# Nanobody swaps against a bacterial anti-sigma factor antagonist

Target, a bacterial anti-sigma factor antagonist: MEINITQKDNLQIATIKGDIDSSVASEVTETIVPLVTENAKIILDMTEVEYMSSAGLRILLSTHRQATAKEAKLILVGLSEDIKDTMSVTGFLDFFTVSDSIDDAKKQLEG

Starting nanobody, numbered sequentially along the chain: EVQLVESGGGLVQAGGSLRLSCVASGINMDENILAWYRQPPGNERDWVATILGDEPQYADSVKGRFTVSRDNAKNTLYLQMNSLEPEDTATYYCWDLEHEIWGQGTLVTVSS

The predicted pose of the binder on its target:
């Protein structure tokens, strides 16, 4: 599992490659949570994430709660159909703003 | 051991109200995500409501009528059901995301 952070202006893009499970939960949290600053704009690029356990979903939901508290905007990009289906049937997908690509996510953040 | 126990189901007239409870054992309510589902007779289990912190989400069919809430001191998830309709007849289940476990369910029957 790899995470790469790219920052431009007030936009932060975290690109995650590999599976997100309990064995990497602390690393993901420690890398992503500091990005959630007041009024921040955050894109989580999950295009190369094939599997996400319940631990991963909890990290996303916790990050969403922190973003809401800070009036930050969080967009998930590139969710696989399996992950999206799991989130949809459990009602969790509606908590998030999702996009198919980073370019679309950037347009959503512009307004 | 992780357990979910639902209660509060019963027979109610259309237009009535019921409050369901789900007591969670071995689960930290602050860190776990719990949801309500229901299974109408002869049908699949359908999502009803989820609460994340103080942020609820509802299925369209129950918005405005149902309210999900939690009490961390009692380690309990609630579902307040108002303006009940016969279509709400189902076994209602509590579900825990982290452990992927279900409770045994509590039956709600709404008669006309």
């Amino acid at each position: 599992m790899e995470i790469n952070i790219t920052q431009k202006d007030n936009l932060q893009i975290a690109t995650i490659k590999g599976d997100i499970d309990s064995s990497v939960a602390s690393e993901v949290t420690e890398t992503i949570v500091p990005l959630v600053t007041e009024n921040a704009k955050i894109i989580l690029d999950m295009t190369e994430v094939e599997y996400m356990s319940s631990a991963g979903l909890r990290i996303l939901l916790s990050t969403h709660r922190q973003a809401t508290a800070k009036e930050a905007k969080l967009i998930l990009v590139g969710l696989s159909e399996d992950i999206k289906d799991t989130m949809s049937v459990t009602g969790f997908l509606d908590f998030f703003t999702v996009s198919d690509s980073i370019d679309d996510a950037k347009k959503q953040l512009e307004g | 051991e992780v357990q979910l126990v639902e209660s509060g189901g019963g027979l109610v007239q259309a237009g009535g109200s019921l409050r369901l409870s789900c007591v969670a054992s071995g689960i930290n309510m602050d860190e776990n995500i719990l949801a309500w589902y229901r299974q109408p007779p002869g049908n699949e289990r359908d999502w009803v409501a989820t609460i994340l912190g103080d942020e609820p989400q509802y299925a369209d069919s129950v918005k405005g009528r149902f309210t999900v809430s939690r009490d961390n001191a009692k380690n309990t998830l609630y579902l307040q059901m108002n303006s009940l309709e016969p279509e709400d007849t189902a076994t209602y289940y509590c579900w825990d995301l982290e452990h992927e476990i279900w409770g045994q369910g509590t039956l709600v029957t709404v008669s006309s």

All structures and outcomes here are predictions, with no binding measurements behind them.

## Mutant 1: G53E

G53E in CDR2 ranks far higher than the start and becomes the incumbent. Glycine only grazes target R65. Glutamate forms a salt bridge with target R58, lies against L61 and hydrogen-bonds to R65 through its backbone. The binder also shifts, gaining CDR1 backbone bonds to target R58 while losing some hydrophobic contact at its own I33 and T50. Charge pairing and repositioning probably both contribute.

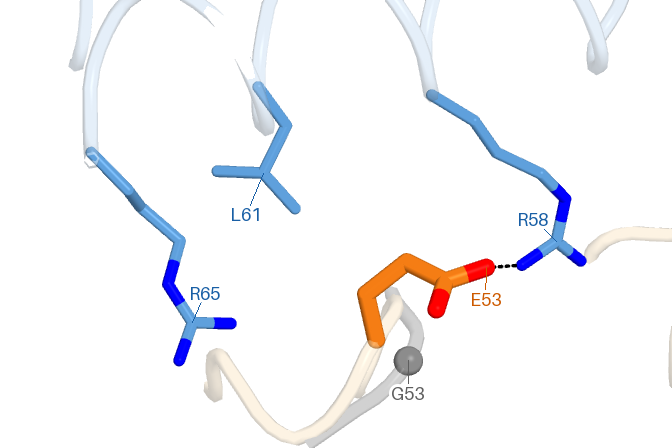
G53E near target R58, L61 and R65, with the old binder overlaid on the new pose (old side chain gray, new orange, target blue). Only one of the repeated predictions is pictured each time, with dashes for its possible hydrogen bonds; the description keeps to bonds found in a majority of the models.

## Mutant 2: I33L+E55Q

I33L+E55Q ranks higher, and both swaps carry forward. In CDR1, leucine keeps isoleucine's contact with target T90 but leaves S54. In CDR2, glutamine covers target L61, F92 and F95 as glutamate does, and a neutral amide may suit that hydrophobic patch better. Binder Q57 gains a hydrogen bond to the target G91 backbone, while binder D30 and E53 lose backbone bonds. Neither swap can take sole credit.

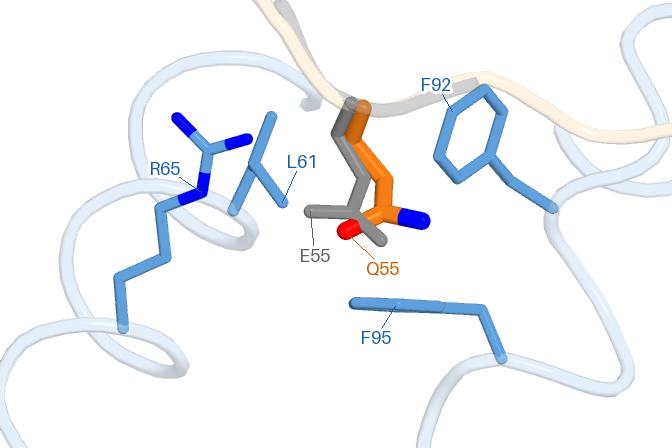
E55Q beside target L61, R65, F92 and F95.

## Mutant 3: Q57N

Q57N in CDR2 ranks far lower than the incumbent. The shorter amide still bonds to the target G91 backbone and meets F92 and F95, but no longer nestles against G91. Binder E53 also leaves target L61. Reach may matter, though these small changes hardly explain so large a drop.

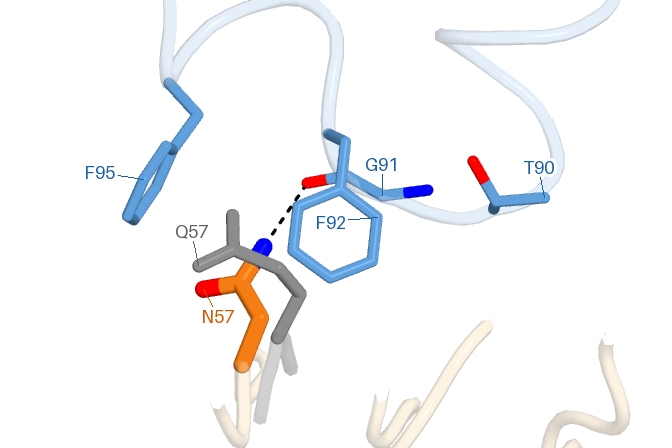
Q57N with target T90, G91, F92 and F95.

## Mutant 4: L52W+D54E

With L52W+D54E, both in CDR2, the design ranks far lower. The incumbent's L52 sits among target L57, R58, L61 and F92, while its D54 just brushes R65. The mutant cannot be placed reliably, so its contacts are unknown. Tryptophan may be too bulky for leucine's niche, but its effect is not isolated.

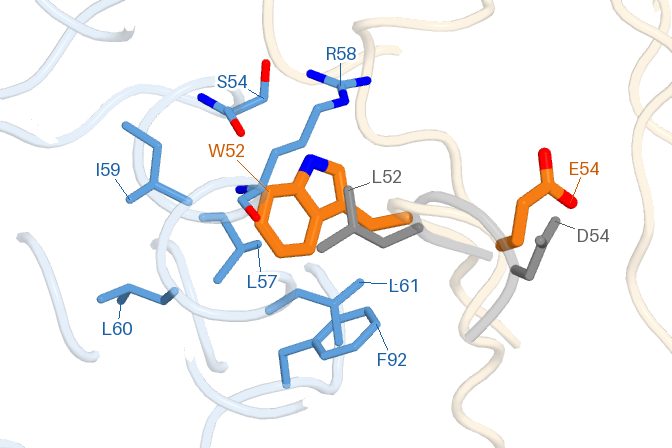
L52W+D54E overlaid on the earlier pose, near target L57, R58, L61 and F92.

## Mutant 5: L97Y

The CDR3 swap L97Y ranks far lower. Tyrosine meets target S54 and T86, just as leucine does, so the contacts leave the result unexplained. In this setting, the ring and hydroxyl add bulk without finding a new partner.

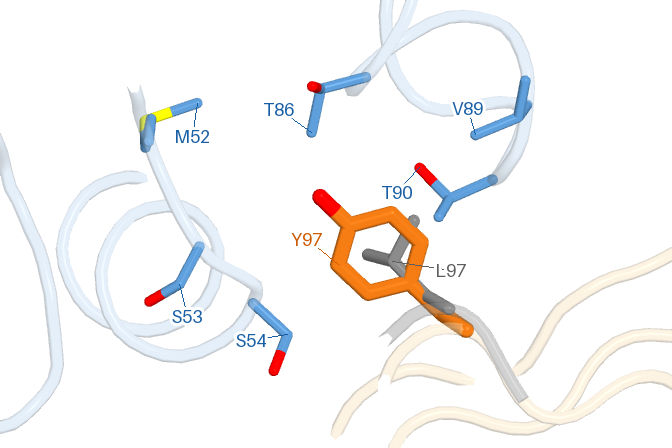
L97Y near target M52, S53, S54 and T86.

## Mutant 6: N32D+D54W

N32D+D54W also ranks far lower. In CDR1, N32's backbone bond to target R58 disappears and aspartate finds no lasting contact, although binder E31 picks up such a bond. Tryptophan at 54 only skims target R65, like the aspartate it replaces. Binder E53 loses target L61 and binder Q57 loses target F95, suggesting poorer coverage of the hydrophobic patch.

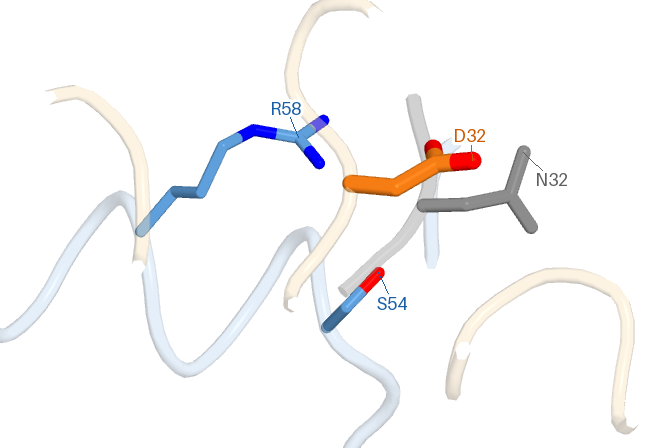
N32D beside target S54 and R58.

## Mutant 7: D54W+Q55W+L97Y

The combination D54W+Q55W+L97Y ranks far lower. The incumbent's Q55 lies across target L61, F92 and F95, its L97 meets S54 and T86, and its D54 is peripheral. No dependable binding arrangement emerges for the mutant. The added rings may crowd the interface, but the blame cannot be divided.

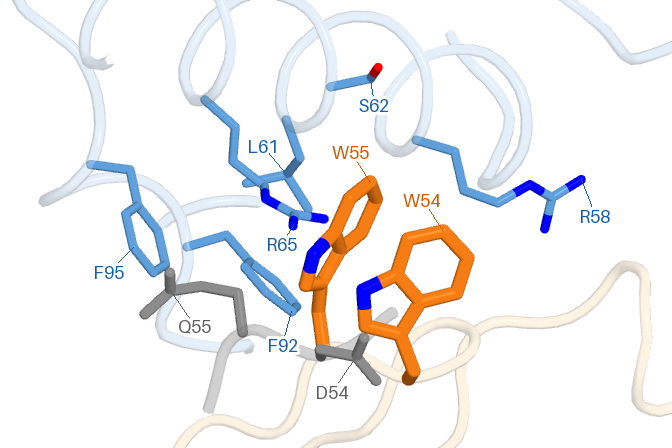
Q55W and D54W with target L61, R65, F92 and F95.

## Mutant 8: T50S+L97Y+E98D

T50S+L97Y+E98D ranks higher and replaces the incumbent. Serine in CDR2 keeps threonine's hydrogen bond to the target T90 backbone but gives up F92. Tyrosine now bonds to the target M52 backbone and rests against S53, L57 and T86. Aspartate in CDR3 preserves glutamate's bonds to target S54. Binder L33 gains contacts with target S54 and L57, while binder N32 and Y37 lose hydrogen bonds.

Since L97Y alone ranks far lower, its value appears to depend on context. Smaller side chains at 50 and 98 may let the ring settle differently.

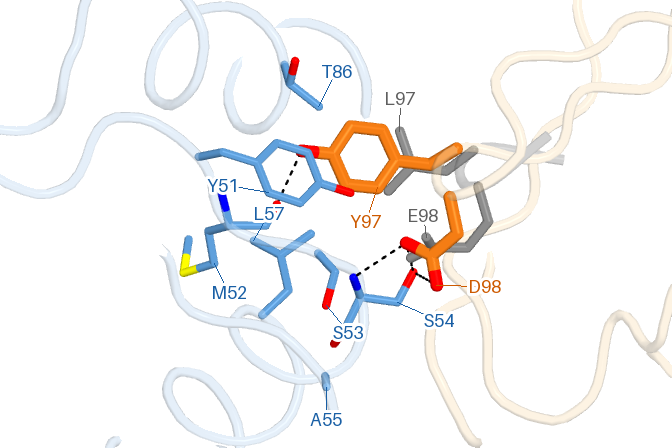
L97Y and E98D among target M52, S53, S54, L57 and T86.

## Mutant 9: D54L+D98N

Against the new incumbent, D54L+D98N ranks far lower. Binder D54 by now forms a salt bridge with target R65, which leucine cannot replace. Asparagine at 98 keeps the hydrogen bonds to target S54 but sits less snugly, and binder L33 loses target S54 and L57. Removing negative charge near an arginine-bearing surface is a plausible cost.

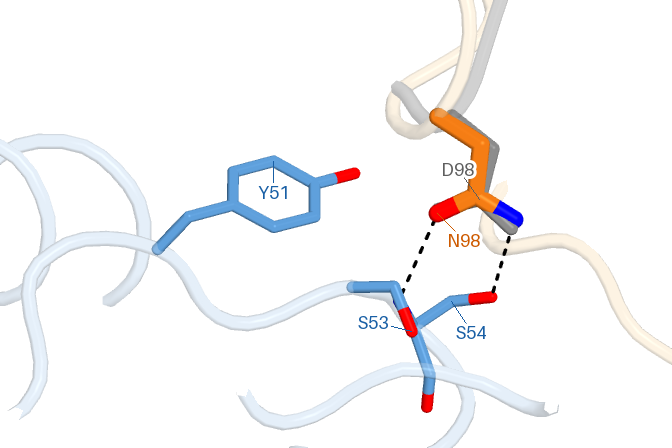
D98N next to target Y51, S53 and S54.

## Mutant 10: D98E

The reversion D98E ranks far lower, isolating aspartate's importance in this background. Glutamate retains the charge and the hydrogen bonds to target S54 but loses close packing there. Framework Y37 trades packing against target V89 for a bond to its backbone. The shorter side chain seems to give the better fit.

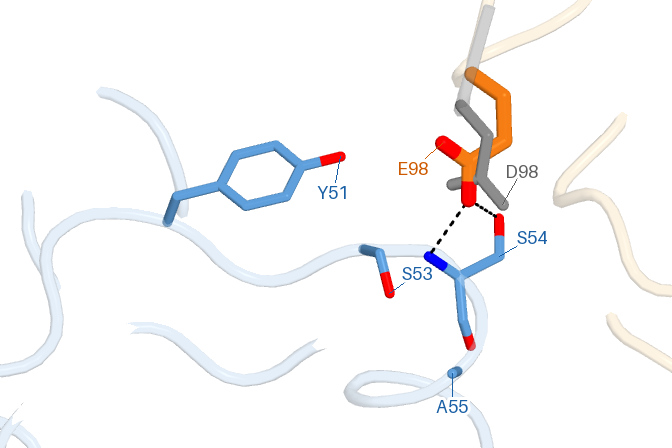
D98E with target Y51, S53, S54 and A55.

## Mutant 11: S50F+D54E+D98L

S50F+D54E+D98L ranks far lower. Its position on the target is uncertain, leaving only the old contacts as clues. Phenylalanine lacks the hydroxyl that bonds to the target T90 backbone, leucine cannot reproduce the bonds to target S54, and glutamate lengthens the partner of target R65. Any of these could contribute.

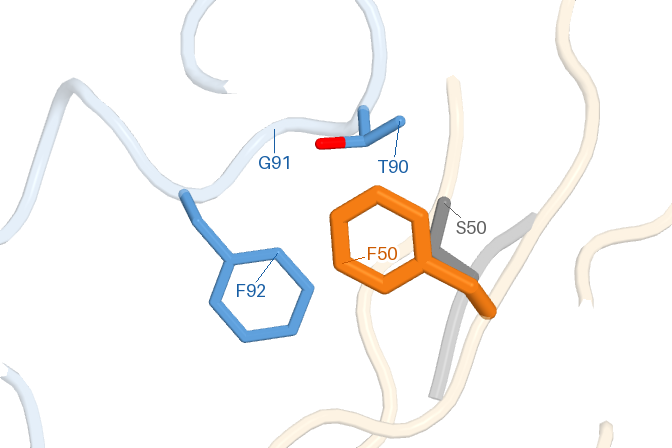
S50F superposed on the earlier pose, by target T90, G91 and F92.

## Mutant 12: L33I+Y97Q

The incumbent stays, as L33I+Y97Q ranks far lower. Isoleucine keeps leucine's contacts with target S54, L57, T90 and F92. Glutamine retains only target T86, dropping tyrosine's bond to M52 and its contact with S53 and L57. That points toward the lost tyrosine, although the paired swaps prevent a firm assignment.

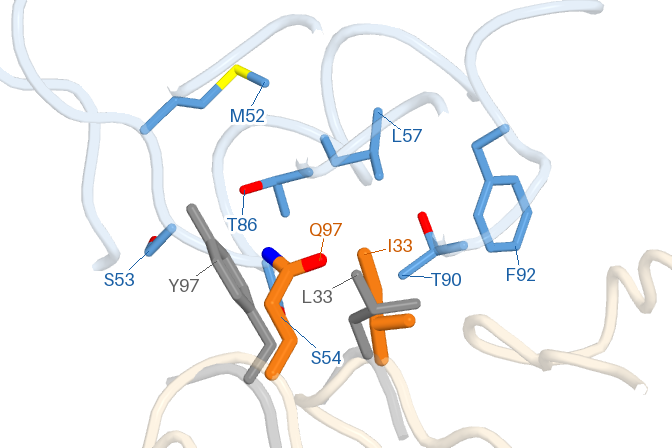
L33I+Y97Q among target M52, S54, L57, T86 and T90.

## Mutant 13: N32F+Y97W

N32F+Y97W ranks lower. Binder position 32 stays at the fringe of target S54 and R58. Tryptophan covers target M52, S54, L57 and T86 but lacks tyrosine's bond to the M52 backbone, and binder L33 loses target L57. Another aromatic ring may supply only part of what tyrosine offers.

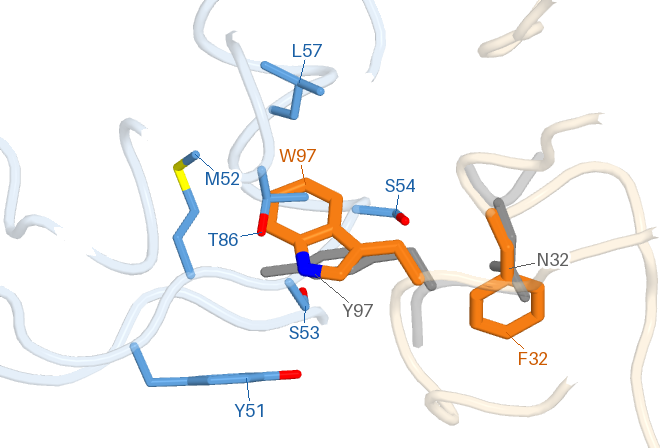
Y97W and N32F near target M52, S54, L57 and T86.

## Mutant 14: L33H+L52K+D98Y

Combining L33H+L52K+D98Y gives a design that ranks far lower, with no trustworthy placement. The incumbent's L33 and L52 both lean on target L57 and F92, where burying polar histidine or charged lysine is probably costly. The aspartate that bonds to target S54 is also gone.

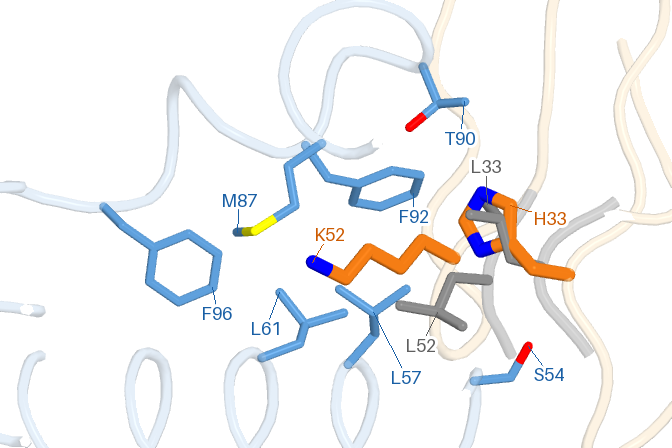
L52K and L33H overlaid on the earlier pose, near target L57, L61, T90 and F92.

## Mutant 15: E53V+Q55G

E53V+Q55G ranks far lower, and its binding geometry is unresolved. Valine cannot form glutamate's salt bridge with target R58. Glycine has no side chain to cover target L61, F92 and F95 or bond to R65 as glutamine does, and it may also loosen CDR2.

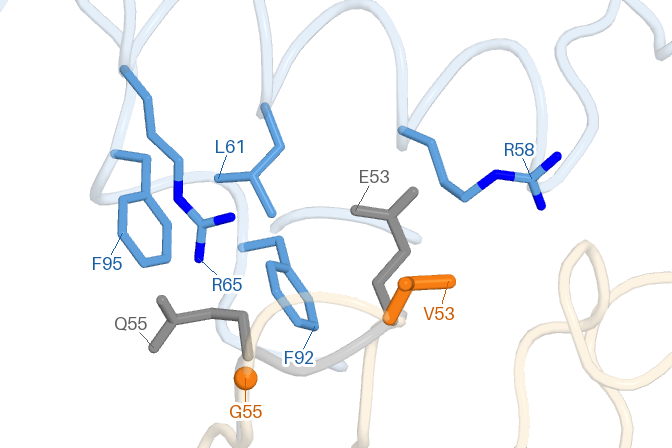
Q55G and E53V superposed on the earlier pose, with target R58, L61, R65, F92 and F95.

## Mutant 16: N32Y+D98Y

N32Y+D98Y ranks far lower than the incumbent and yields no convincing pose. Binder N32 has only glancing contact, whereas D98 bonds to both the side chain and backbone of target S54. Replacing that compact acid with a ring is the likelier problem, though N32Y may share the blame.

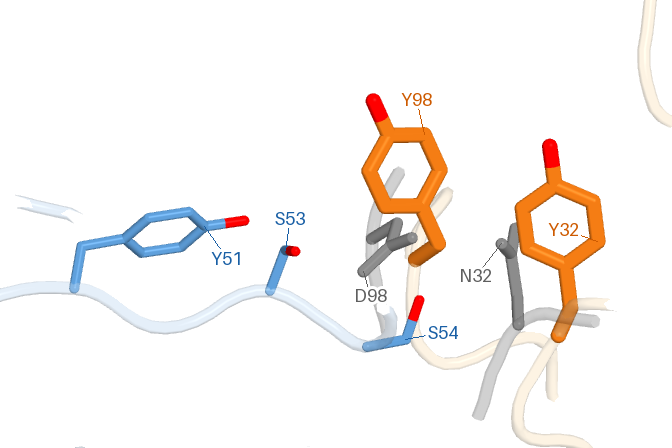
D98Y and N32Y beside target Y51, S53 and S54.

## What the target wants

Mutant 8 is the best overall, carrying I33L+T50S+G53E+E55Q+L97Y+E98D. It ranks far higher than the start, and its interface is predicted with confidence.

Final nanobody: EVQLVESGGGLVQAGGSLRLSCVASGINMDENLLAWYRQPPGNERDWVASILEDQPQYADSVKGRFTVSRDNAKNTLYLQMNSLEPEDTATYYCWDYDHEIWGQGTLVTVSS

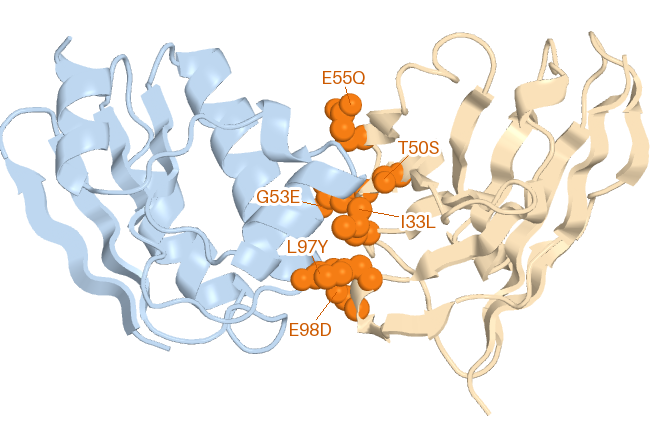
The final complex, with the target pale blue, the binder pale orange and side chains that differ from the start as orange spheres.

The predictions favor acids at binder 53 and 54, facing target R58 and R65, with the clearest evidence for E53. Over the hydrophobic patch of target L57, L61, F92 and F95, they favor leucines at binder 33 and 52 and long, neutral glutamines at 55 and 57. Around target V89 to G91, binder S50 supplies a small hydroxyl for the T90 backbone, while the unchanged Y37, W47 and W95 provide aromatic packing.

In CDR3, the preference is for tyrosine at 97, reaching the target M52 backbone, together with a short aspartate at 98 against target S54. Tyrosine introduced alone fares poorly.

The predictions argue against shortening binder Q57 or lengthening D98. Less directly, because those swaps come in combinations, they also disfavor removing the acids, putting polar or charged groups at 33 and 52, and adding large rings at 32, 50, 52, 54, 55 or 98.